The target is a SnoaL-like domain-containing protein: MSDFDQMGIIVDWVDACRKGDIAALLDLYADDAQLECTCEGARRYRGRSEIEAYWQPRLSAFSLAGFGLEEIHPAPHGVHLEYSVAGALRIQASFGFSPDGKIRTTLCEPALQNAHDGCAC

The starting nanobody, numbered sequentially along its chain, is: EVQLVESGGGLVKPGGSLRLSCAASGFTDSDYIMAWFRQAPGKEREFVSAIFNGGTTYFADSVKGRFTISRDNAKNSLYLQMNSLRAEDTAVYYCARGPGNRFSTRADRFQYWGQGTLVTVSS

Predicted starting complex, target first:
């Protein structure tokens, strides 16, 4: 993938979350992106406006509580990321990409070991 | 046989700069991640910075904006440029190498380590 690096794009996503930088985060998303969060019932967010509404309050919390990259690796359909909030709550995120290297799909769910503790997607 | 050798450590005043090098030899794989870790006296080894096979870089919050990481594939070398150094940057700095298909900031995910080079930041 000489024109873009999917793991590198998600490292940029992590950096935006650590800084609480919603503009940098949204720049990584395709205009037609979709996000699904399985916390507190499956909810779907379509397009950058709804994705902004999803991430804005969470990024504010991440910058105050701490945000950690735990593990990242390529996957058959994109990239898998495990991250932590406040040093304790673990979240899995699966990212799919458009052909031009924008994030087109995001699926957030709690890590299996933290399923009973709620979700901070 | 494989080897990582760090160099460039020394004594420097606060606000100063230092450049660390890591020479790699004996490695035959082309899909790897290189990183710098550091260990201050009495503390656990902590992640400093990594560079991915595709060239993307990642930094611990404590050093982001002050340190840069680079590599020279022709020389099999990894570099850490440290600017605006502070007393809390005092540590033994280690070069590490791990598989290119999985990254974590945890030290136990890296297979190969150098012996370290000491950086002291002191008035």
């Amino acid at each position: 993938m000489s024109d873009f690096d999917q793991m590198g794009i998600i490292v940029d996503w992590v950096d935006a979350c650590r800084k609480g930088d919603i503009a940098a985060l949204l720049d990584l998303y395709a205009d037609d992106a979709q996000l699904e969060c399985t916390c507190e019932g499956a909810r779907r967010y379509r397009g950058r406006s709804e994705i902004e509404a999803y991430w804005q309050p969470r990024l504010s919390a991440f910058s105050l509580a701490g945000f950690g990259l735990e593990e990242i690796h390529p996957a058959p359909h994109g990239v898998h990321l495990e991250y932590s909030v406040a040093g304790a709550l673990r979240i899995q995120a699966s990212f799919g990409f458009s052909p031009d290297g924008k994030i087109r799909t995001t699926l957030c769910e709690p890590a299996l070991q933290n399923a009973h503790d709620g979700c901070a997607c | 046989e494989v080897q990582l050798v760090e160099s460039g450590g020394g004594l420097v005043k606060p606000g100063g700069s230092l450049r660390l090098s890591c020479a790699a030899s004996g490695f035959t794989d082309s899909d790897y991640i290189m990183a710098w870790f550091r260990q201050a006296p009495g503390k656990e080894r902590e992640f400093v910075s990594a560079i991915f096979n595709g060239g993307t870089t990642y930094f611990a919050d404590s050093v982001k904006g002050r340190f840069t990481i680079s590599r020279d594939n022709a020389k099999n070398s990894l570099y850490l440029q440290m600017n605006s150094l502070r007393a809390e940057d005092t540590a033994v700095y280690y070069c590490a190498r791990g598989p290119g298909n999985r990254f974590s900031t945890r030290a136990d995910r890296f297979q190969y380590w150098g012996q370290g080079t000491l950086v002291t930041v002191s008035s």

Every structure and binding outcome here is a computer prediction, and none has been measured.

Could you tell me whether Arg102Asn, in the binder's CDR3, is likely to hurt the interaction? Yes, it is predicted to hurt it badly. In the starting design, our baseline, Arg102 lies against Glu71 and His73 on a target strand, forming a salt bridge to the first and a hydrogen bond to the second. Short, neutral asparagine cannot make that salt bridge, but the candidate has no reliable pose, so we cannot tell which loss matters.

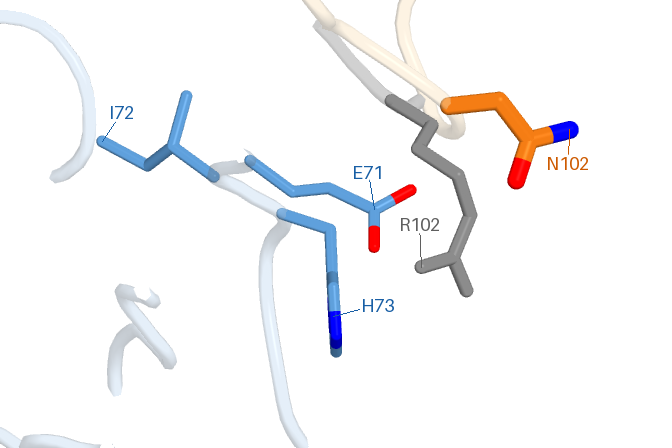
Arg102Asn is overlaid on the baseline pose near target Glu71 and His73, with the old side chain gray, the new one orange and target residues blue. Throughout, dashed lines are the polar contacts of just the one model drawn; only those that persist from model to model count as bonds in the text.

Does Tyr58Arg, in CDR2, make the nanobody bind less or more avidly than the baseline? Far less avidly, by prediction. Tyr58 rests against the target's Val11, Val14, Arg18 and Leu69, and hydrogen bonds to Arg18. No convincing complex emerges with arginine, which plausibly brings an unwelcome positive charge to a greasy patch beside the target's own arginine.

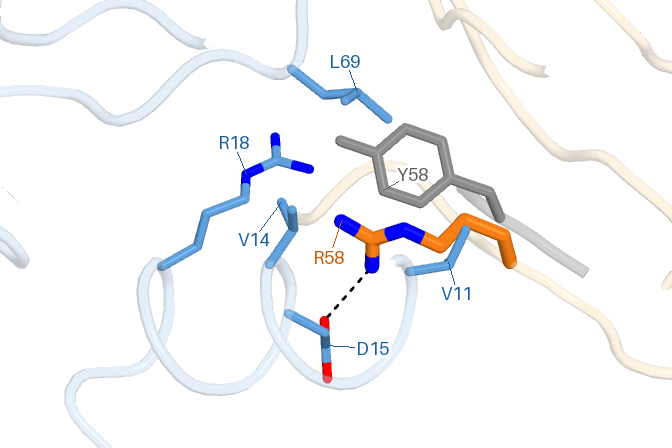
Tyr58Arg is shown with target Val11, Val14, Arg18 and Leu69.

How would you rate Phe103Lys with Arg109Asn, both in CDR3: helpful, harmful or neutral? Very harmful to predicted binding. Phe103 contacts target Leu69 and Ile72 and pairs its backbone with that of Ile72, while Arg109 only grazes target Glu71. Putting a charge against hydrophobic residues is a reasonable suspect, but with paired mutations and no trustworthy pose, we cannot assign blame.

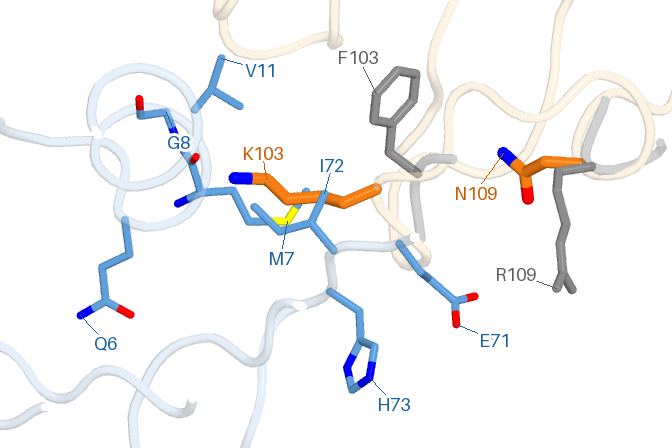
Phe103Lys and Arg109Asn are overlaid on the baseline pose near target Met7, Val11, Glu71 and Ile72.

Consider Phe59Lys in CDR2 with Arg102Lys in CDR3. Do they raise, lower or preserve binding? They are expected to lower it. Position 59 keeps its hydrogen bond to target Arg18, which it makes through the backbone. Lys102 retains the salt bridge to target Glu71 and still lies against Glu71 and His73, but the hydrogen bond to His73 disappears. That loss may contribute, although an effect of Lys59 cannot be excluded.

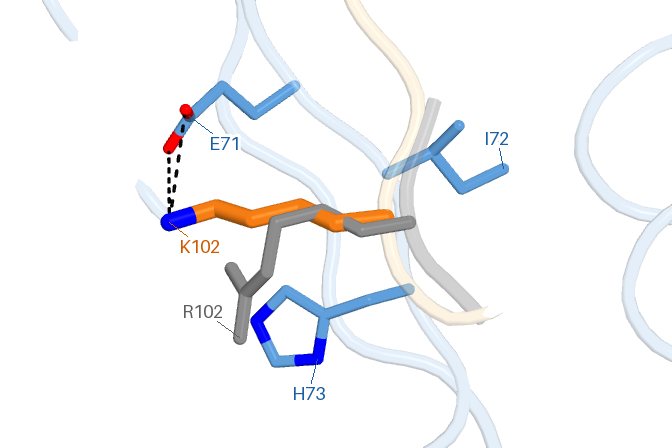
Arg102Lys is shown beside target Glu71, Ile72 and His73.

Does the CDR3 candidate Ser104Asn show enhanced affinity over the baseline? No, its computed affinity is greatly diminished. Ser104 hydrogen bonds to the backbone of target Glu70. Asparagine can form hydrogen bonds too, yet it gives no dependable pose, which suggests that its larger amide fits poorly so close to the target's main chain.

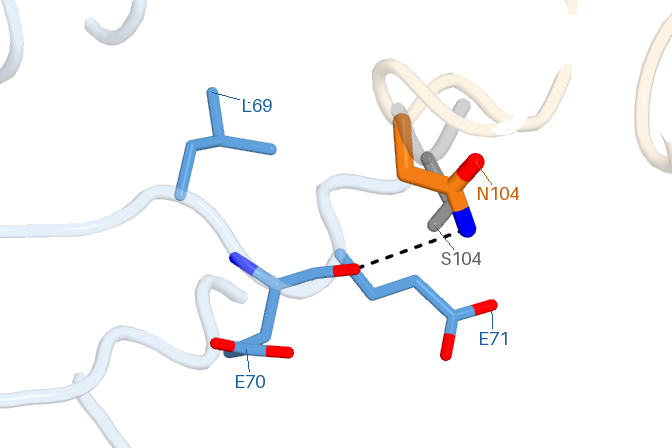
Ser104Asn is shown with target Leu69, Glu70 and Glu71.

Would you say that Ser104Glu, at the same spot, is likely to hurt the interaction? Yes, the prediction is that it hurts severely. The serine hydroxyl that reaches the target's backbone gives way to a long acidic side chain, and the binder can no longer be placed with confidence. Size may again be the trouble, perhaps compounded by repulsion from target Glu70 and Glu71.

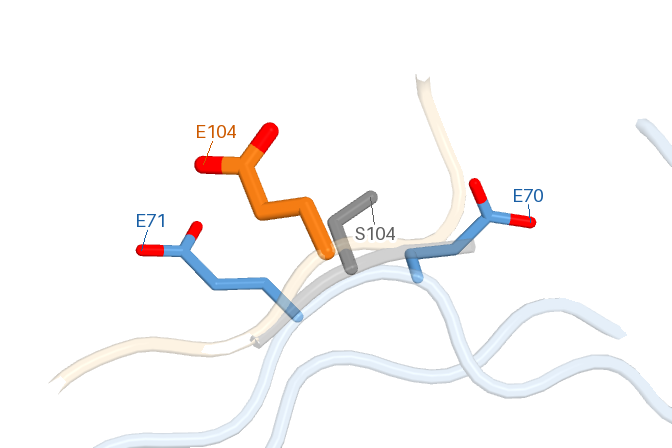
Ser104Glu is shown next to target Glu70 and Glu71.

With Tyr58Thr in CDR2 and Asn101Asp in CDR3, does the nanobody bind less or more avidly? Less avidly, as modelled. Thr58 only brushes target Val11, Arg18 and Leu69, and lacks tyrosine's hydrogen bond to Arg18. Asp101 settles against target Pro74, which asparagine hardly reaches. Threonine is probably too small to cover the patch under the ring, though the two mutations are not tested separately.

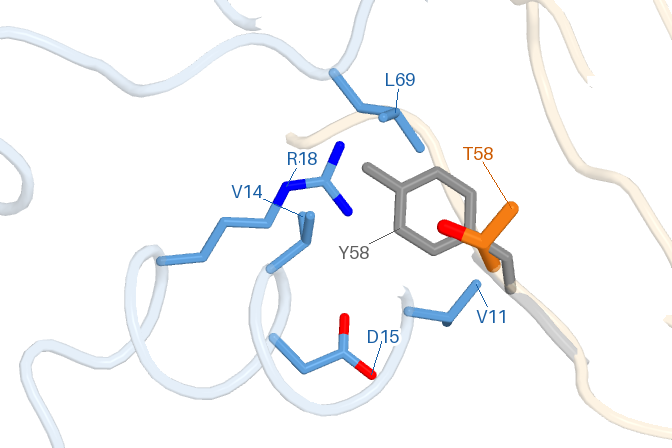
Tyr58Thr is shown with target Val11, Val14, Arg18 and Leu69.

Rate the CDR3 pair Asn101Val and Arg102Tyr: does it help, hurt or do neither? It hurts predicted binding a great deal. In the baseline, Asn101 merely skims target His73 and Pro74, while Arg102 engages Glu71 and His73. A bulky ring at 102 may sit badly on that strand, but the candidate yields no credible pose to check this against.

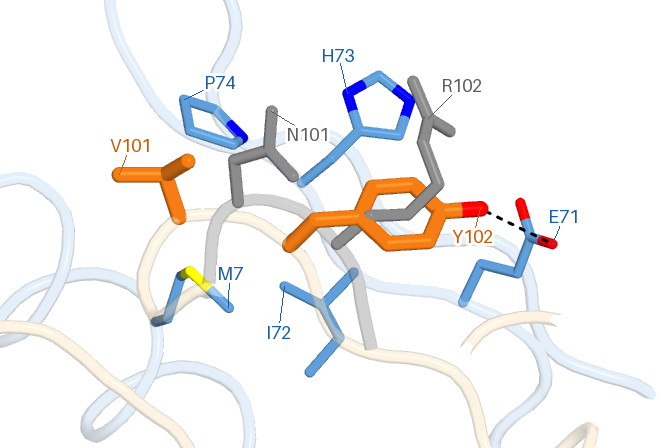
Asn101Val and Arg102Tyr are shown near target Glu71, His73 and Pro74.

Take Tyr58His in CDR2 together with Arg102Asp in CDR3. Is binding raised, lowered or preserved? Sharply lowered, in the prediction, and the bound arrangement is uncertain. Histidine offers less hydrophobic surface than tyrosine to the target's valines and Leu69, and aspartate replaces the salt bridge partner of target Glu71 with a like charge. Either could account for the drop.

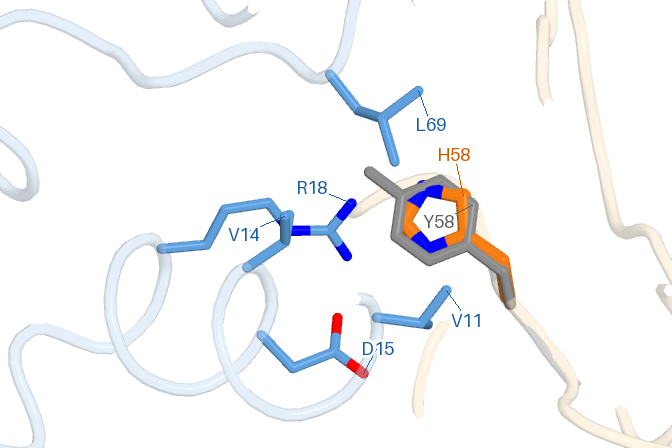
Tyr58His is overlaid on the baseline pose among target Val11, Val14, Arg18 and Leu69.

Does Arg102Thr, in CDR3, show enhanced affinity over the baseline? Yes, predicted affinity is enhanced, and this candidate becomes the baseline. Thr102 gives up the salt bridge and hydrogen bond but stays against target Glu71 and His73. Nearby, binder Ser104 gains a hydrogen bond to Glu71, and binder Thr105 gains one to the backbone of target Glu70. There are apparent costs too: binder Arg106 approaches the like-charged target Arg90, and binder Phe52 and Tyr58 ease off target Val11.

Since asparagine fares so poorly here, shortening alone is no explanation. Threonine's branched shape may let the loop settle more favorably along the strand.

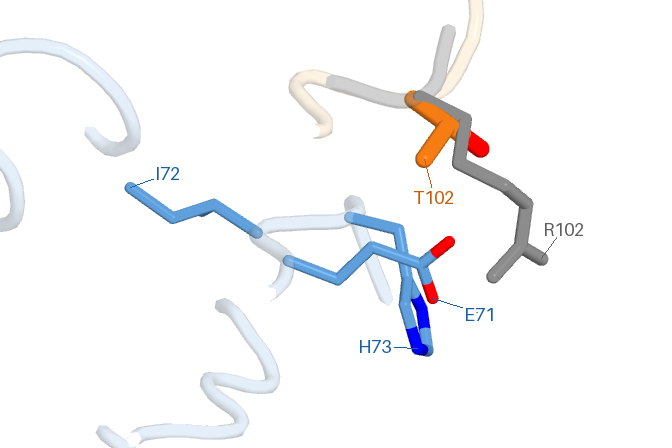
Arg102Thr is shown beside target Glu71, Ile72 and His73.

Can you tell me whether Thr105Lys with Arg109Tyr, both in CDR3, is likely to hurt the interaction? Yes, it is predicted to do considerable harm. Thr105 hydrogen bonds to the backbones of target Leu69 and Glu70. Lysine keeps some of this bonding and adds a salt bridge to Glu70, but loses the side-chain bond to that residue's backbone. Tyr109 stays against target Glu71 without the salt bridge that Arg109 makes in this baseline, and binder Ser104 loses its bond to Glu71 as well. The new charge pair seems not to repay the disturbed polar network.

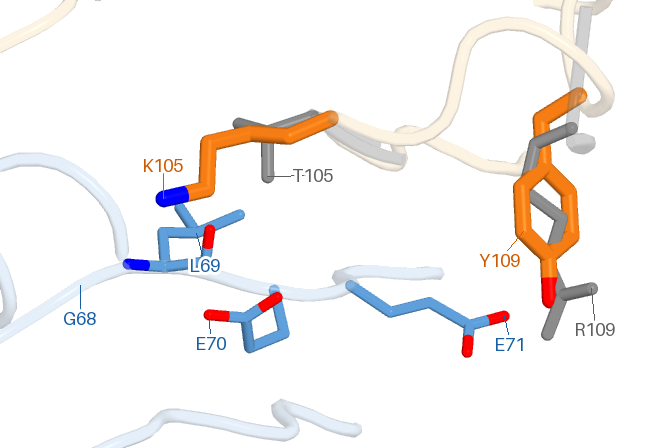
Thr105Lys and Arg109Tyr are shown with target Leu69, Glu70 and Glu71.

Would a candidate with Tyr58Leu in CDR2 and Asn101Val in CDR3 bind less or more avidly than the baseline? Much less avidly, as computed. Leu58 touches target Val11 and Leu69 but gives up tyrosine's contacts with Val14 and Arg18, including the hydrogen bond. Val101 sits more firmly on target Pro74 than asparagine does. Its role is unresolved, but the result suggests that hydrophobicity alone is not enough at 58.

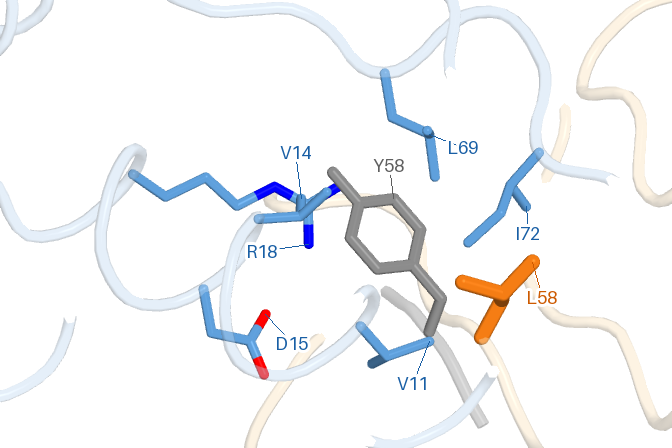
Tyr58Leu is shown with target Val11, Val14, Arg18 and Leu69.

What is your rating of Phe103Ile in CDR3: helpful, harmful or neutral? About neutral for predicted binding, so the baseline stands. Phe103 lies against target Val11 and Ile72 in this baseline, whereas isoleucine lies against Met7 and Ile72, with the backbone hydrogen bond to Ile72 intact. Elsewhere, binder Asp61 loses its packing against target Arg18. Position 103 apparently does not need an aromatic ring.

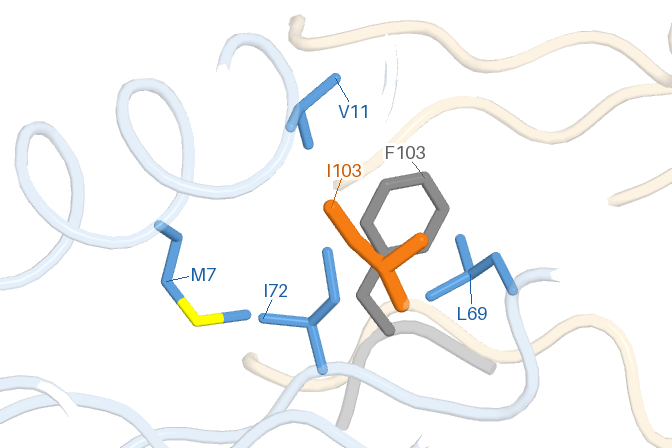
Phe103Ile is shown among target Met7, Val11, Leu69 and Ile72.

Now consider Ile33Ala in CDR1 together with Phe103Ile. Does the pair raise, lower or preserve binding? It raises predicted binding, and both mutations enter the baseline. Ile103 keeps phenylalanine's packing and backbone bond with target Ile72, though not its contact with Val11. Because Phe103Ile alone is neutral, the gain points to Ile33Ala, at least in this combination. Neither residue at 33 touches the target consistently, so the contacts do not explain it.

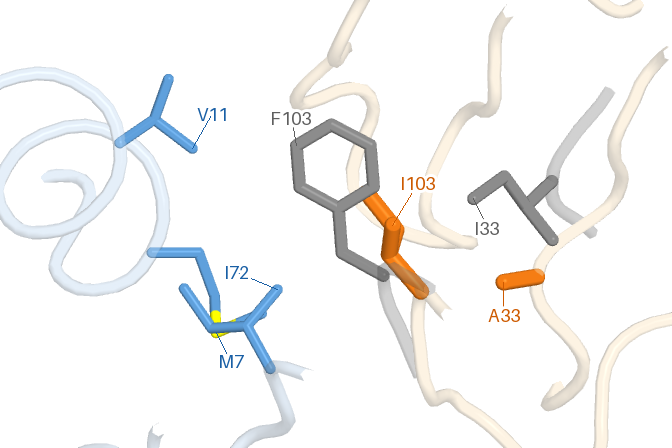
Phe103Ile and Ile33Ala are shown with target Met7, Val11 and Ile72.

Do Phe52Val and Thr57Ala, both in CDR2, enhance affinity over the baseline? Yes, modelled affinity is enhanced, and both are carried forward. Phe52 rests on target Met7, which valine only just reaches, and position 57 skims target Val11 before and after. Binder Ile103 also stops packing against target Ile72. Smaller side chains might let the binder seat more comfortably, but these thinner contacts give no clear reason for the gain.

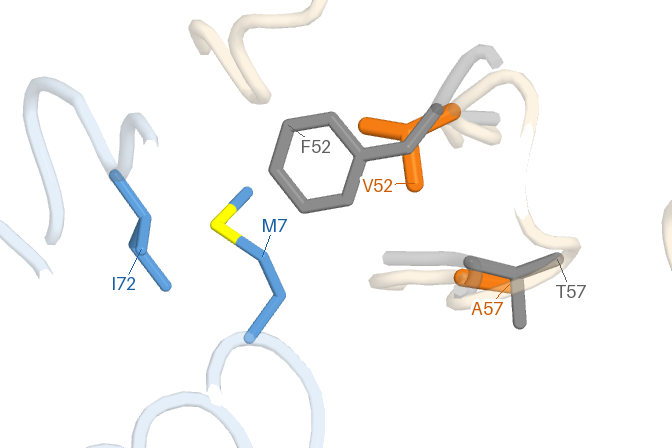
Phe52Val and Thr57Ala are shown with target Met7 and Ile72.

Is Thr102Arg with Phe110Tyr, both in CDR3, likely to hurt the interaction? No, the predicted interaction stays about the same, and the baseline is kept. Arg102 restores the salt bridge to target Glu71 and, like threonine, lies against His73, while neither residue at 110 has a lasting target contact. Binder Ile103 shifts from target Met7 to Ile72, and binder Ser104 regains its bond to the backbone of target Glu70. In this setting, the loop seems to have two comparable arrangements.

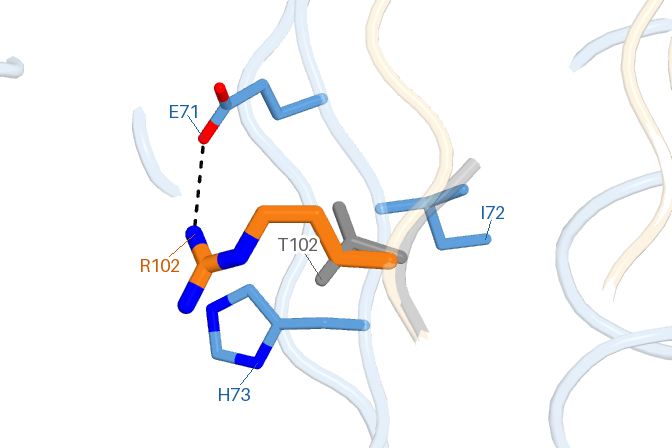
Thr102Arg is shown beside target Glu71, Ile72 and His73.

The best design overall carries Ile33Ala, Phe52Val, Thr57Ala, Arg102Thr and Phe103Ile. It has a confidently modelled interface and is predicted to bind far better than the start.

Its sequence is: EVQLVESGGGLVKPGGSLRLSCAASGFTDSDYAMAWFRQAPGKEREFVSAIVNGGTAYFADSVKGRFTISRDNAKNSLYLQMNSLRAEDTAVYYCARGPGNTISTRADRFQYWGQGTLVTVSS

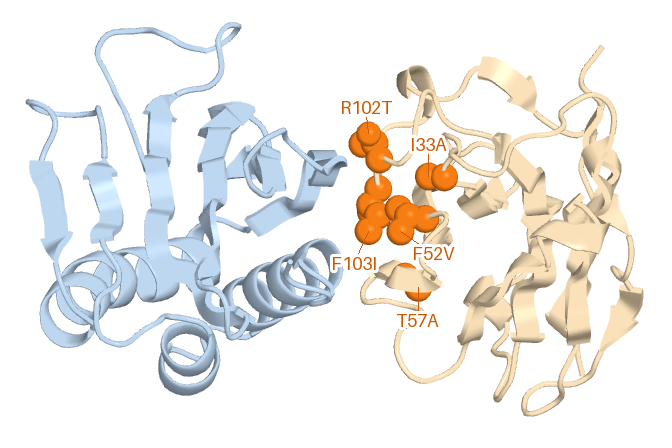
The final complex shows the target in pale blue and the binder in pale orange, with side chains that differ from the start as orange spheres.

So what does this target want from a binder? Around its helix, the predictions favor a tyrosine at binder position 58, covering target Val14, Arg18 and the neighboring Leu69 while hydrogen bonding to Arg18. The backbone of binder residue 59 also holds Arg18, and framework Asp61 and Lys64 form salt bridges with target Arg18 and Asp15, respectively.

Along the target strand from Leu69 to His73, they favor a CDR3 that bonds to the main chain: a hydrophobic isoleucine or phenylalanine at 103, the small hydroxyl residues Ser104 and Thr105, and Arg109 to pair with target Glu71. Position 102 suits threonine, with arginine comparable in the later setting. Smaller residues at 33, 52 and 57 are also favored in the combinations tried.

The predictions argue against replacing binder Tyr58, enlarging Ser104 or putting asparagine at 102. With less certainty, because the mutations come in pairs, they also argue against aspartate or tyrosine at 102, lysine at 103 or 105, and giving up Arg109.